The target is a thioredoxin domain-containing protein.

Target sequence: MLQEMRKDTIFKMKKLSLILLTLISFSLQTAKASDDSNPLFVTITMRECHSCQKLKPVIEELKNEYNDRVTFITLDVSSKASLEESQETAIDLGIENFFNENKKGLPAVGIVCPGGTKIENVFAGETEKEIYKEALNKLLLDTSKLCSL

Starting minibinder sequence: EEAFRRMLASNSEEGFIARFALRRLRRLLREWAAEGGSDRNSPLYRRIRRRVAHLRRILRRWARRQA

All structures and binding effects are computed, not measured, and may be mistaken.

## Round 1

A variant changing binder phenylalanine 16 to methionine, arginine 19 to isoleucine and arginine 50 to methionine underperforms the starting design, the initial template, in predicted binding. Met16 lacks the ring's contacts with target Leu40, Ile73 and Leu93, and uncharged Ile19 forfeits a salt bridge to target Asp35. Position 50 remains peripheral. Either loss could contribute, but their effects cannot be separated.

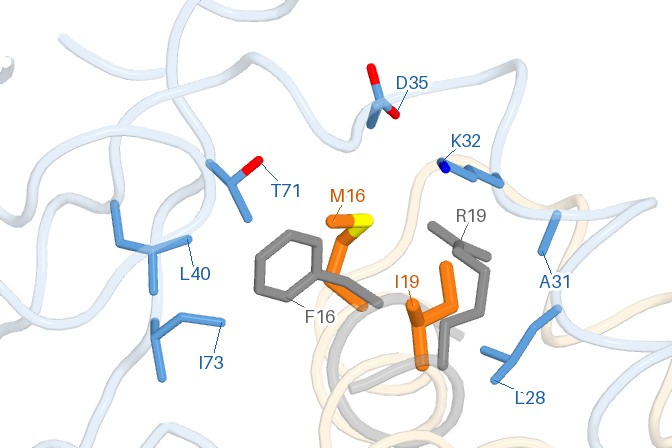
Phenylalanine 16 to methionine and arginine 19 to isoleucine (old side chains gray, new orange), with target residues including Asp35, Leu40 and Ile73 in blue. Here and below, any dashes link polar atoms that lie close in one sampled model; the description keeps to bonds found in a majority of the models.

## Round 2

Changing histidine 54 to arginine is a predicted regression from the template. Hydrogen bonds to target Glu85 and Asp92 become salt bridges, and a hydrogen bond to target Thr89 appears, while binder Arg24 stops resting against target Ile91. The longer side chain may disturb its neighbours enough to offset the charge pairing.

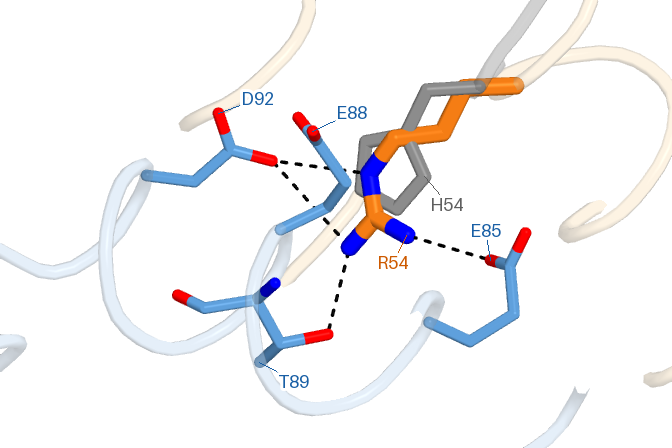
Histidine 54 to arginine, with target Glu85, Glu88, Thr89 and Asp92.

## Round 3

Engineered into the template, glutamate 13 to leucine and arginine 23 to tyrosine greatly loosen predicted binding. In the template, Glu13 lies against target Ile73 and hydrogen-bonds to the backbone of target Thr74, while Arg23 pairs with target Asp36. Leucine's side chain cannot hydrogen-bond and tyrosine lacks the charge, so polar anchors are plausibly lost, although the variant cannot be placed reliably.

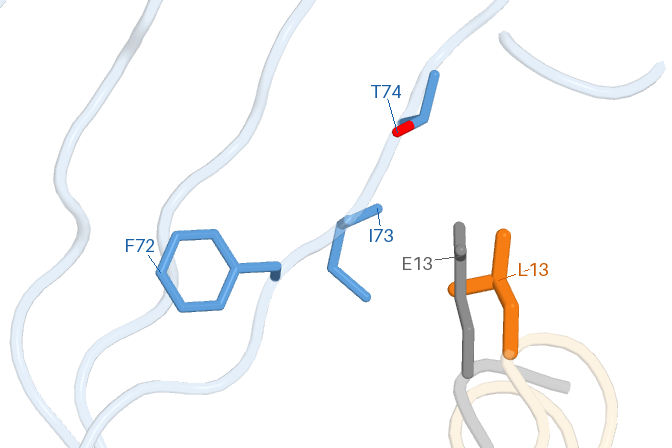
Glutamate 13 to leucine, with target Phe72, Ile73 and Thr74.

## Round 4

With leucine 29 to glutamine and leucine 59 to phenylalanine, modelled binding is impaired. Leu29 meets target Met13 and Ile24, hydrophobic partners that polar Gln29 fails to hold, and the binder shifts, losing its hydrogen bonds to target Lys32. Position 59 has no lasting target contact in either form, so any effect there is probably indirect.

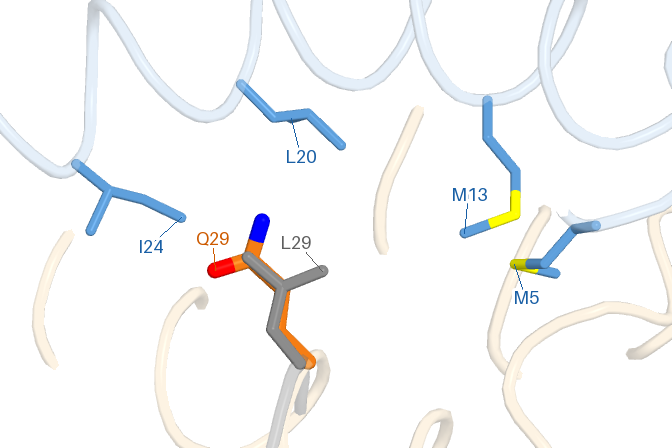
Leucine 29 to glutamine, with target Met13, Leu20 and Ile24.

## Round 5

Changing phenylalanine 16 to valine, within the binding region, favors predicted binding, and this variant becomes the template. Valine retains only the contact with target Thr71, but the binder shifts and its Phe20, a helical turn away, gains target Leu40, Gly115 and Gly116. A compact side chain may let that ring settle more fully, outweighing lost hydrogen bonds to target Lys32. With the longer Met16 and its companion replacements in round 1, Phe20 gains only Leu40.

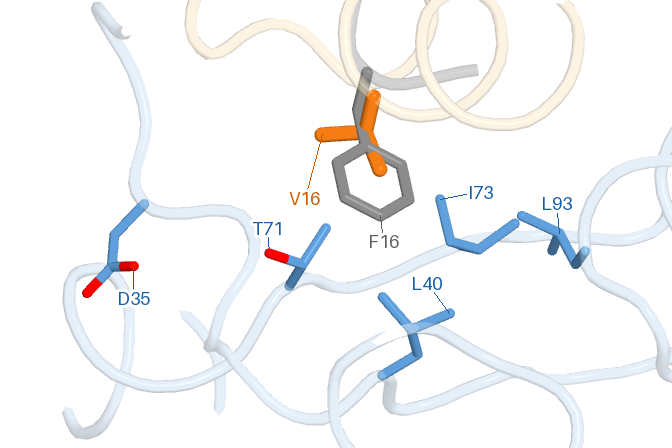
Phenylalanine 16 to valine, with target Leu40, Thr71, Ile73 and Leu93.

## Round 6

After glutamate 1 to arginine, arginine 5 to lysine and arginine 24 to tryptophan, predicted binding moves downward. Positions 1 and 5 both disengage from target Phe26. Trp24 hydrogen-bonds to the target backbone at Ile91 and Asp92, while binder Arg23 exchanges its salt bridge with target Asp36 for a backbone hydrogen bond at target Gly115. The losses at Phe26 and Asp36 are possible causes.

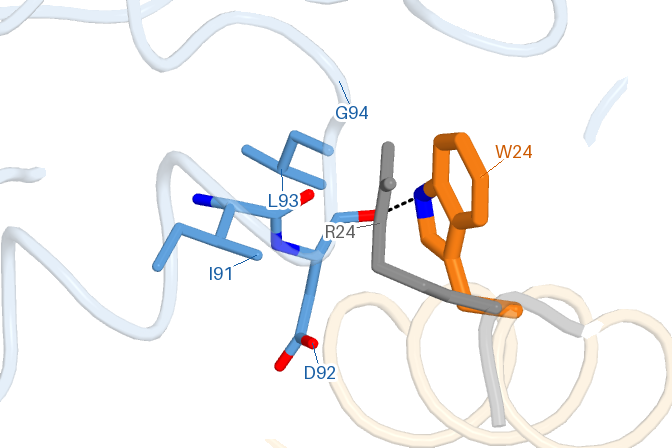
Arginine 24 to tryptophan, with target Ile91, Asp92, Leu93 and Gly94.

## Round 7

The variant combining isoleucine 17 to leucine, alanine 21 to arginine and arginine 61 to serine falls far short of the template in predicted binding. In the template, Ile17 sits against target Ile73 and Thr89, Ala21 abuts target Asp92, and Arg61 pairs with target Glu85. Altered branching at 17, crowding at 21 or lost charge at 61 could each matter, but no dependable bound structure emerges to distinguish them.

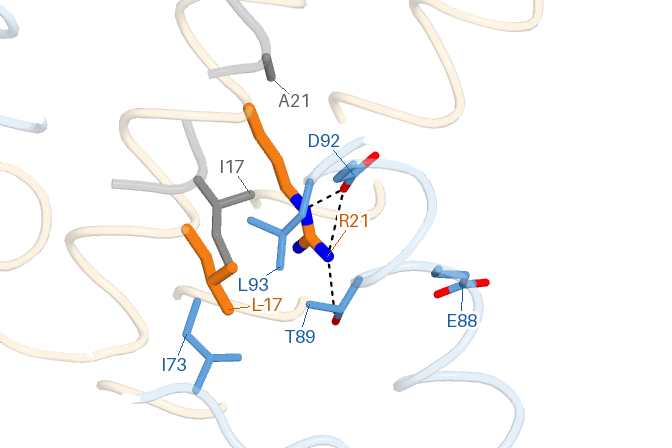
Alanine 21 to arginine and isoleucine 17 to leucine, with target Ile73, Thr89 and Asp92.

## Round 8

Together, serine 10 to isoleucine, arginine 23 to glutamate and arginine 61 to alanine mark a step back in computed binding. Salt bridges from Arg23 to target Asp36 and from Arg61 to target Glu85 disappear, while loop position 10 stays unengaged. Reducing positive charge opposite these acidic residues is a likely cost.

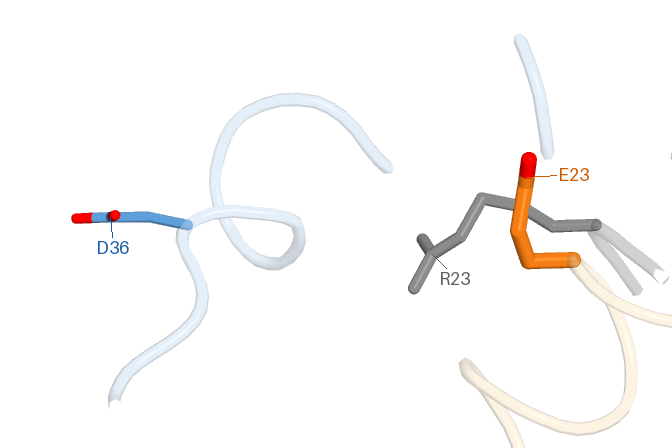
Arginine 23 to glutamate, with target Asp36.

## Round 9

Introducing arginine 5 to valine, arginine 24 to alanine and arginine 26 to histidine is predicted to loosen binding. Val5 no longer holds target Phe26, Ala24 gives up both packing and hydrogen bonding at target Ile91, and position 26 stays marginal. The shorter side chains may lack the necessary reach, though none is tested alone.

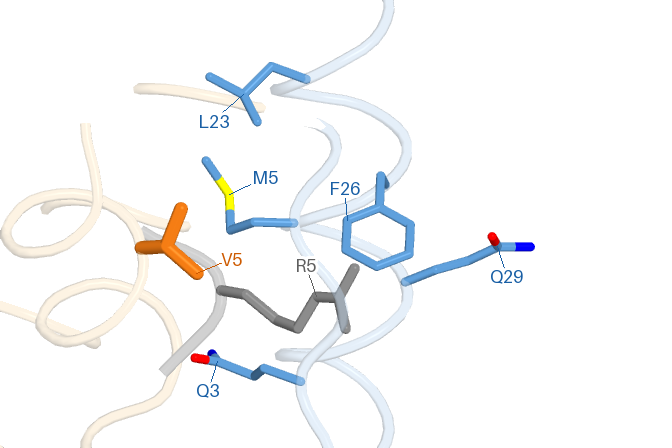
Arginine 5 to valine, with target Leu23, Phe26 and Gln29.

## Round 10

In modelled binding, the leucine 25 to phenylalanine variant is impaired. The ring, on the second helix, keeps the contact with target Leu20 and adds target Leu23, and binder Arg26 and Val52 also gain contacts. These gains do not explain the decline.

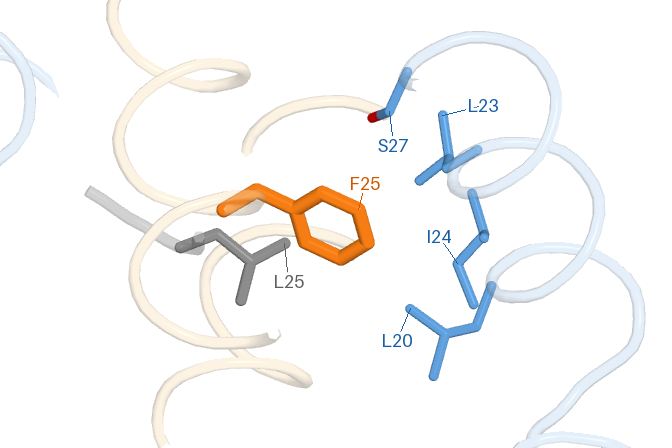
Leucine 25 to phenylalanine, with target Leu20, Leu23, Ile24 and Ser27.

## Round 11

Arginine 5 to glutamate and arginine 51 to lysine jointly favor predicted binding, and both enter the template. Glu5 still lies against target Phe26, suggesting that this contact needs no positive charge. On the third helix, Lys51 keeps the salt bridges to target Glu88 and Asp92 but leans on Asp92 instead of Ile91. As the binder shifts, its Phe20 and Arg24 engage target Asp92, while its Ala21 and His54 release it. This rearrangement may underlie the gain, which cannot be assigned to either replacement.

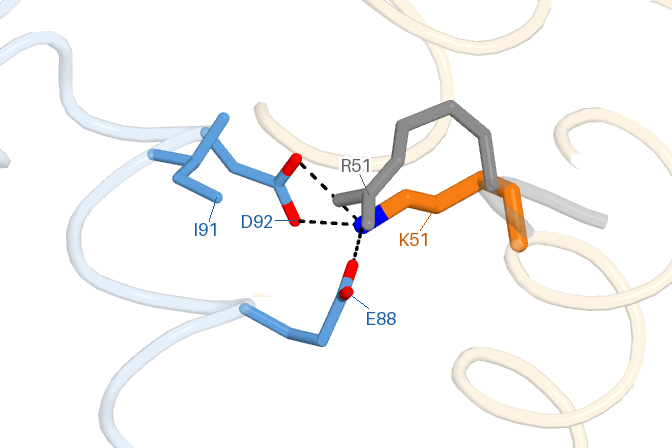
Arginine 51 to lysine, with target Glu88, Ile91 and Asp92.

## Round 12

Following glutamate 5 to methionine and arginine 19 to histidine, computed binding drops steeply. The template's Glu5 touches target Phe26, and its Arg19 meets target Ser34 and forms a salt bridge with target Asp36. Shorter, mostly neutral histidine would probably lose that bridge, but the variant's placement is too uncertain to confirm this.

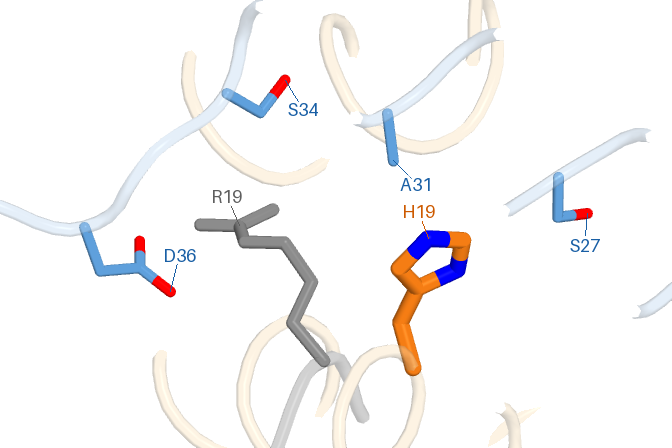
Arginine 19 to histidine, superimposed on the template's pose, with target Ser34 and Asp36.

## Round 13

The alanine 63 to leucine variant parallels the template in predicted binding and is not retained. Neither side chain engages the target from this site late in the third helix, which may explain the tolerance despite a shift in the binder's position.

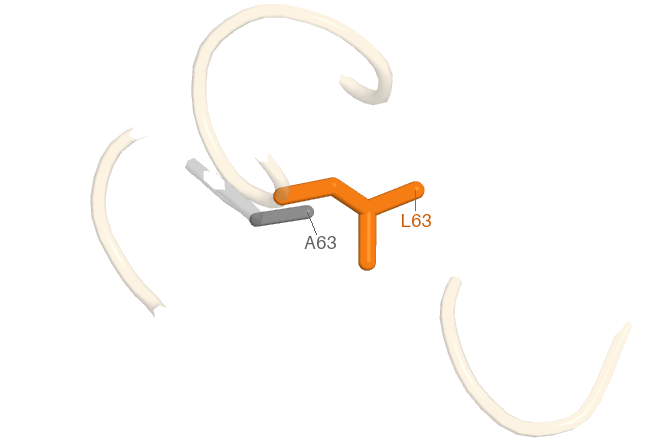
Alanine 63 to leucine, with no target residue near enough to draw.

## Round 14

Changing arginine 56 to glutamate brings essentially no change in predicted binding, and the template stands. Glu56 reaches target Ile19, whereas arginine has no stable partner, and binder Leu22 and Arg26 gain contacts with target Leu23 and Ser27, respectively. As in round 10, extra contact with this stretch brings no evident benefit.

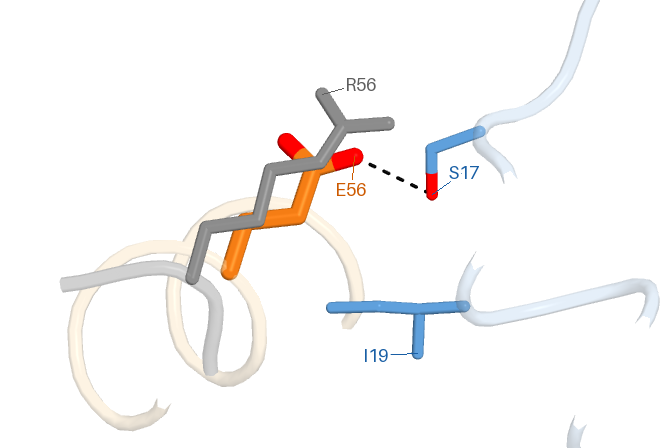
Arginine 56 to glutamate, with target Ser17 and Ile19.

## Round 15

Built into the template, glutamate 1 to glutamine, glutamate 5 to arginine and valine 52 to glutamine tighten predicted binding, and all are carried forward. Gln1 remains unengaged, the restored Arg5 keeps target Phe26, and Gln52 only grazes target Leu20, against which valine rests. Binder Arg19 gains a hydrogen bond to target Ser34, which may help, but the contacts single out no replacement.

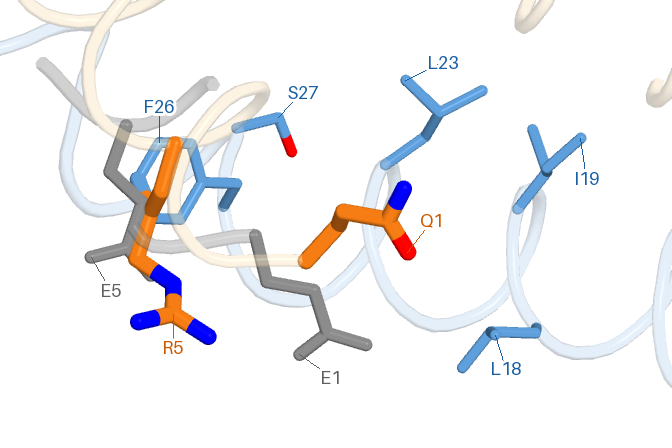
Glutamate 5 to arginine and glutamate 1 to glutamine, with target Ile19, Leu23 and Phe26.

## Round 16

After arginine 24 to glutamate, modelled binding moves neither up nor down appreciably, so the template is kept. Glu24 loses the hydrogen bond to target Ile91 and puts a like charge beside target Asp92 in place of a salt bridge. New hydrogen bonds from binder Arg23 to the target backbone at Asp92 and Gly115 may compensate.

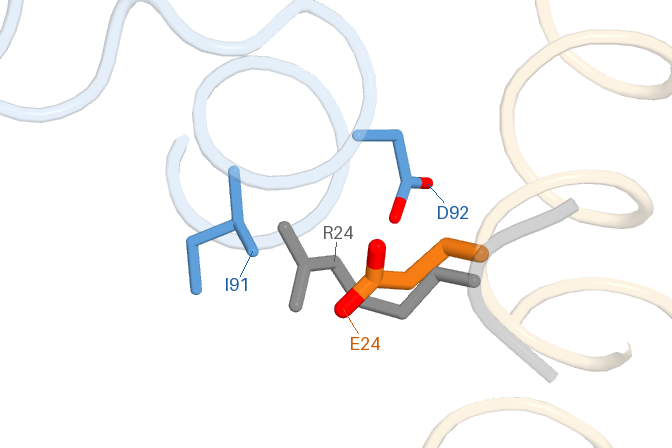
Arginine 24 to glutamate, with target Ile91 and Asp92.

## Round 17

With asparagine 11 to glutamine, arginine 26 to asparagine and leucine 29 to methionine, predicted binding is severely impaired. The template's Asn11 and Leu29 only brush target Ser34 and Leu20, respectively, and its Arg26 has no persistent partner. Such slight contacts do not account for the result, and the variant yields no trustworthy bound arrangement.

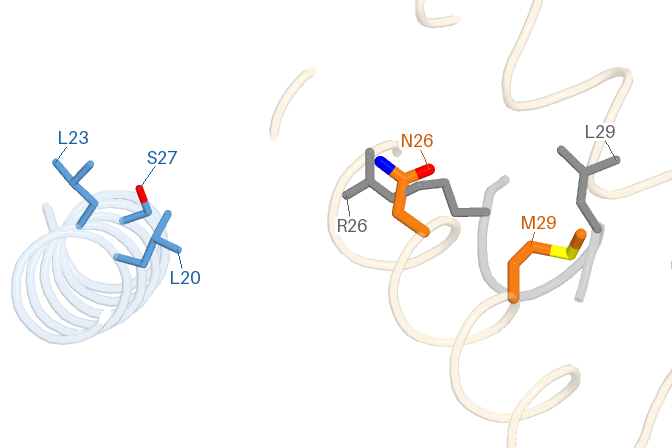
Arginine 26 to asparagine and leucine 29 to methionine, with target Leu20, Leu23 and Ser27.

## Design principles

The best design is the template from round 15, predicted to bind far better than the start. It carries glutamate 1 to glutamine, phenylalanine 16 to valine, arginine 51 to lysine and valine 52 to glutamine.

Final sequence: QEAFRRMLASNSEEGVIARFALRRLRRLLREWAAEGGSDRNSPLYRRIRRKQAHLRRILRRWARRQA

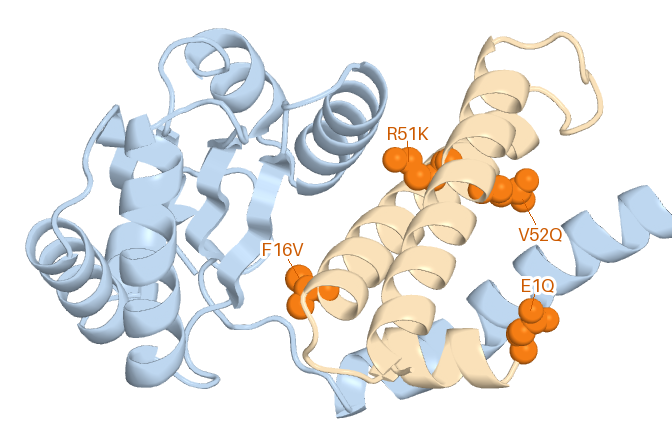
The final complex, with the target pale blue, the binder pale orange and side chains differing from the start as orange spheres.

The predictions favor a hydrophobic centre on the binder's second helix: compact Val16 against target Thr71, branched Ile17 against target Ile73 and Thr89, and aromatic Phe20 among target Leu40, Leu93, Gly115 and Gly116. On the first helix, they favor side chains that reach target Leu23 and Phe26, as Phe4 and Arg5 do.

Around this centre, the favored contacts are polar. Binder Glu13 hydrogen-bonds to the backbone of target Thr74, and binder Arg19 and Arg23 pair with target Asp36. Binder Arg50, Lys51 and Arg57 complement the target's acidic Glu85, Glu88 and Asp92, although histidine is preferred to arginine at 54, and position 24 tolerates charge reversal.

The predictions discourage phenylalanine at binder positions 16 and 25. Less certainly, since the evidence comes from combined replacements, they also discourage removing the polar anchors at 13, 19 and 23 or disturbing Ile17, Ala21 and Leu29.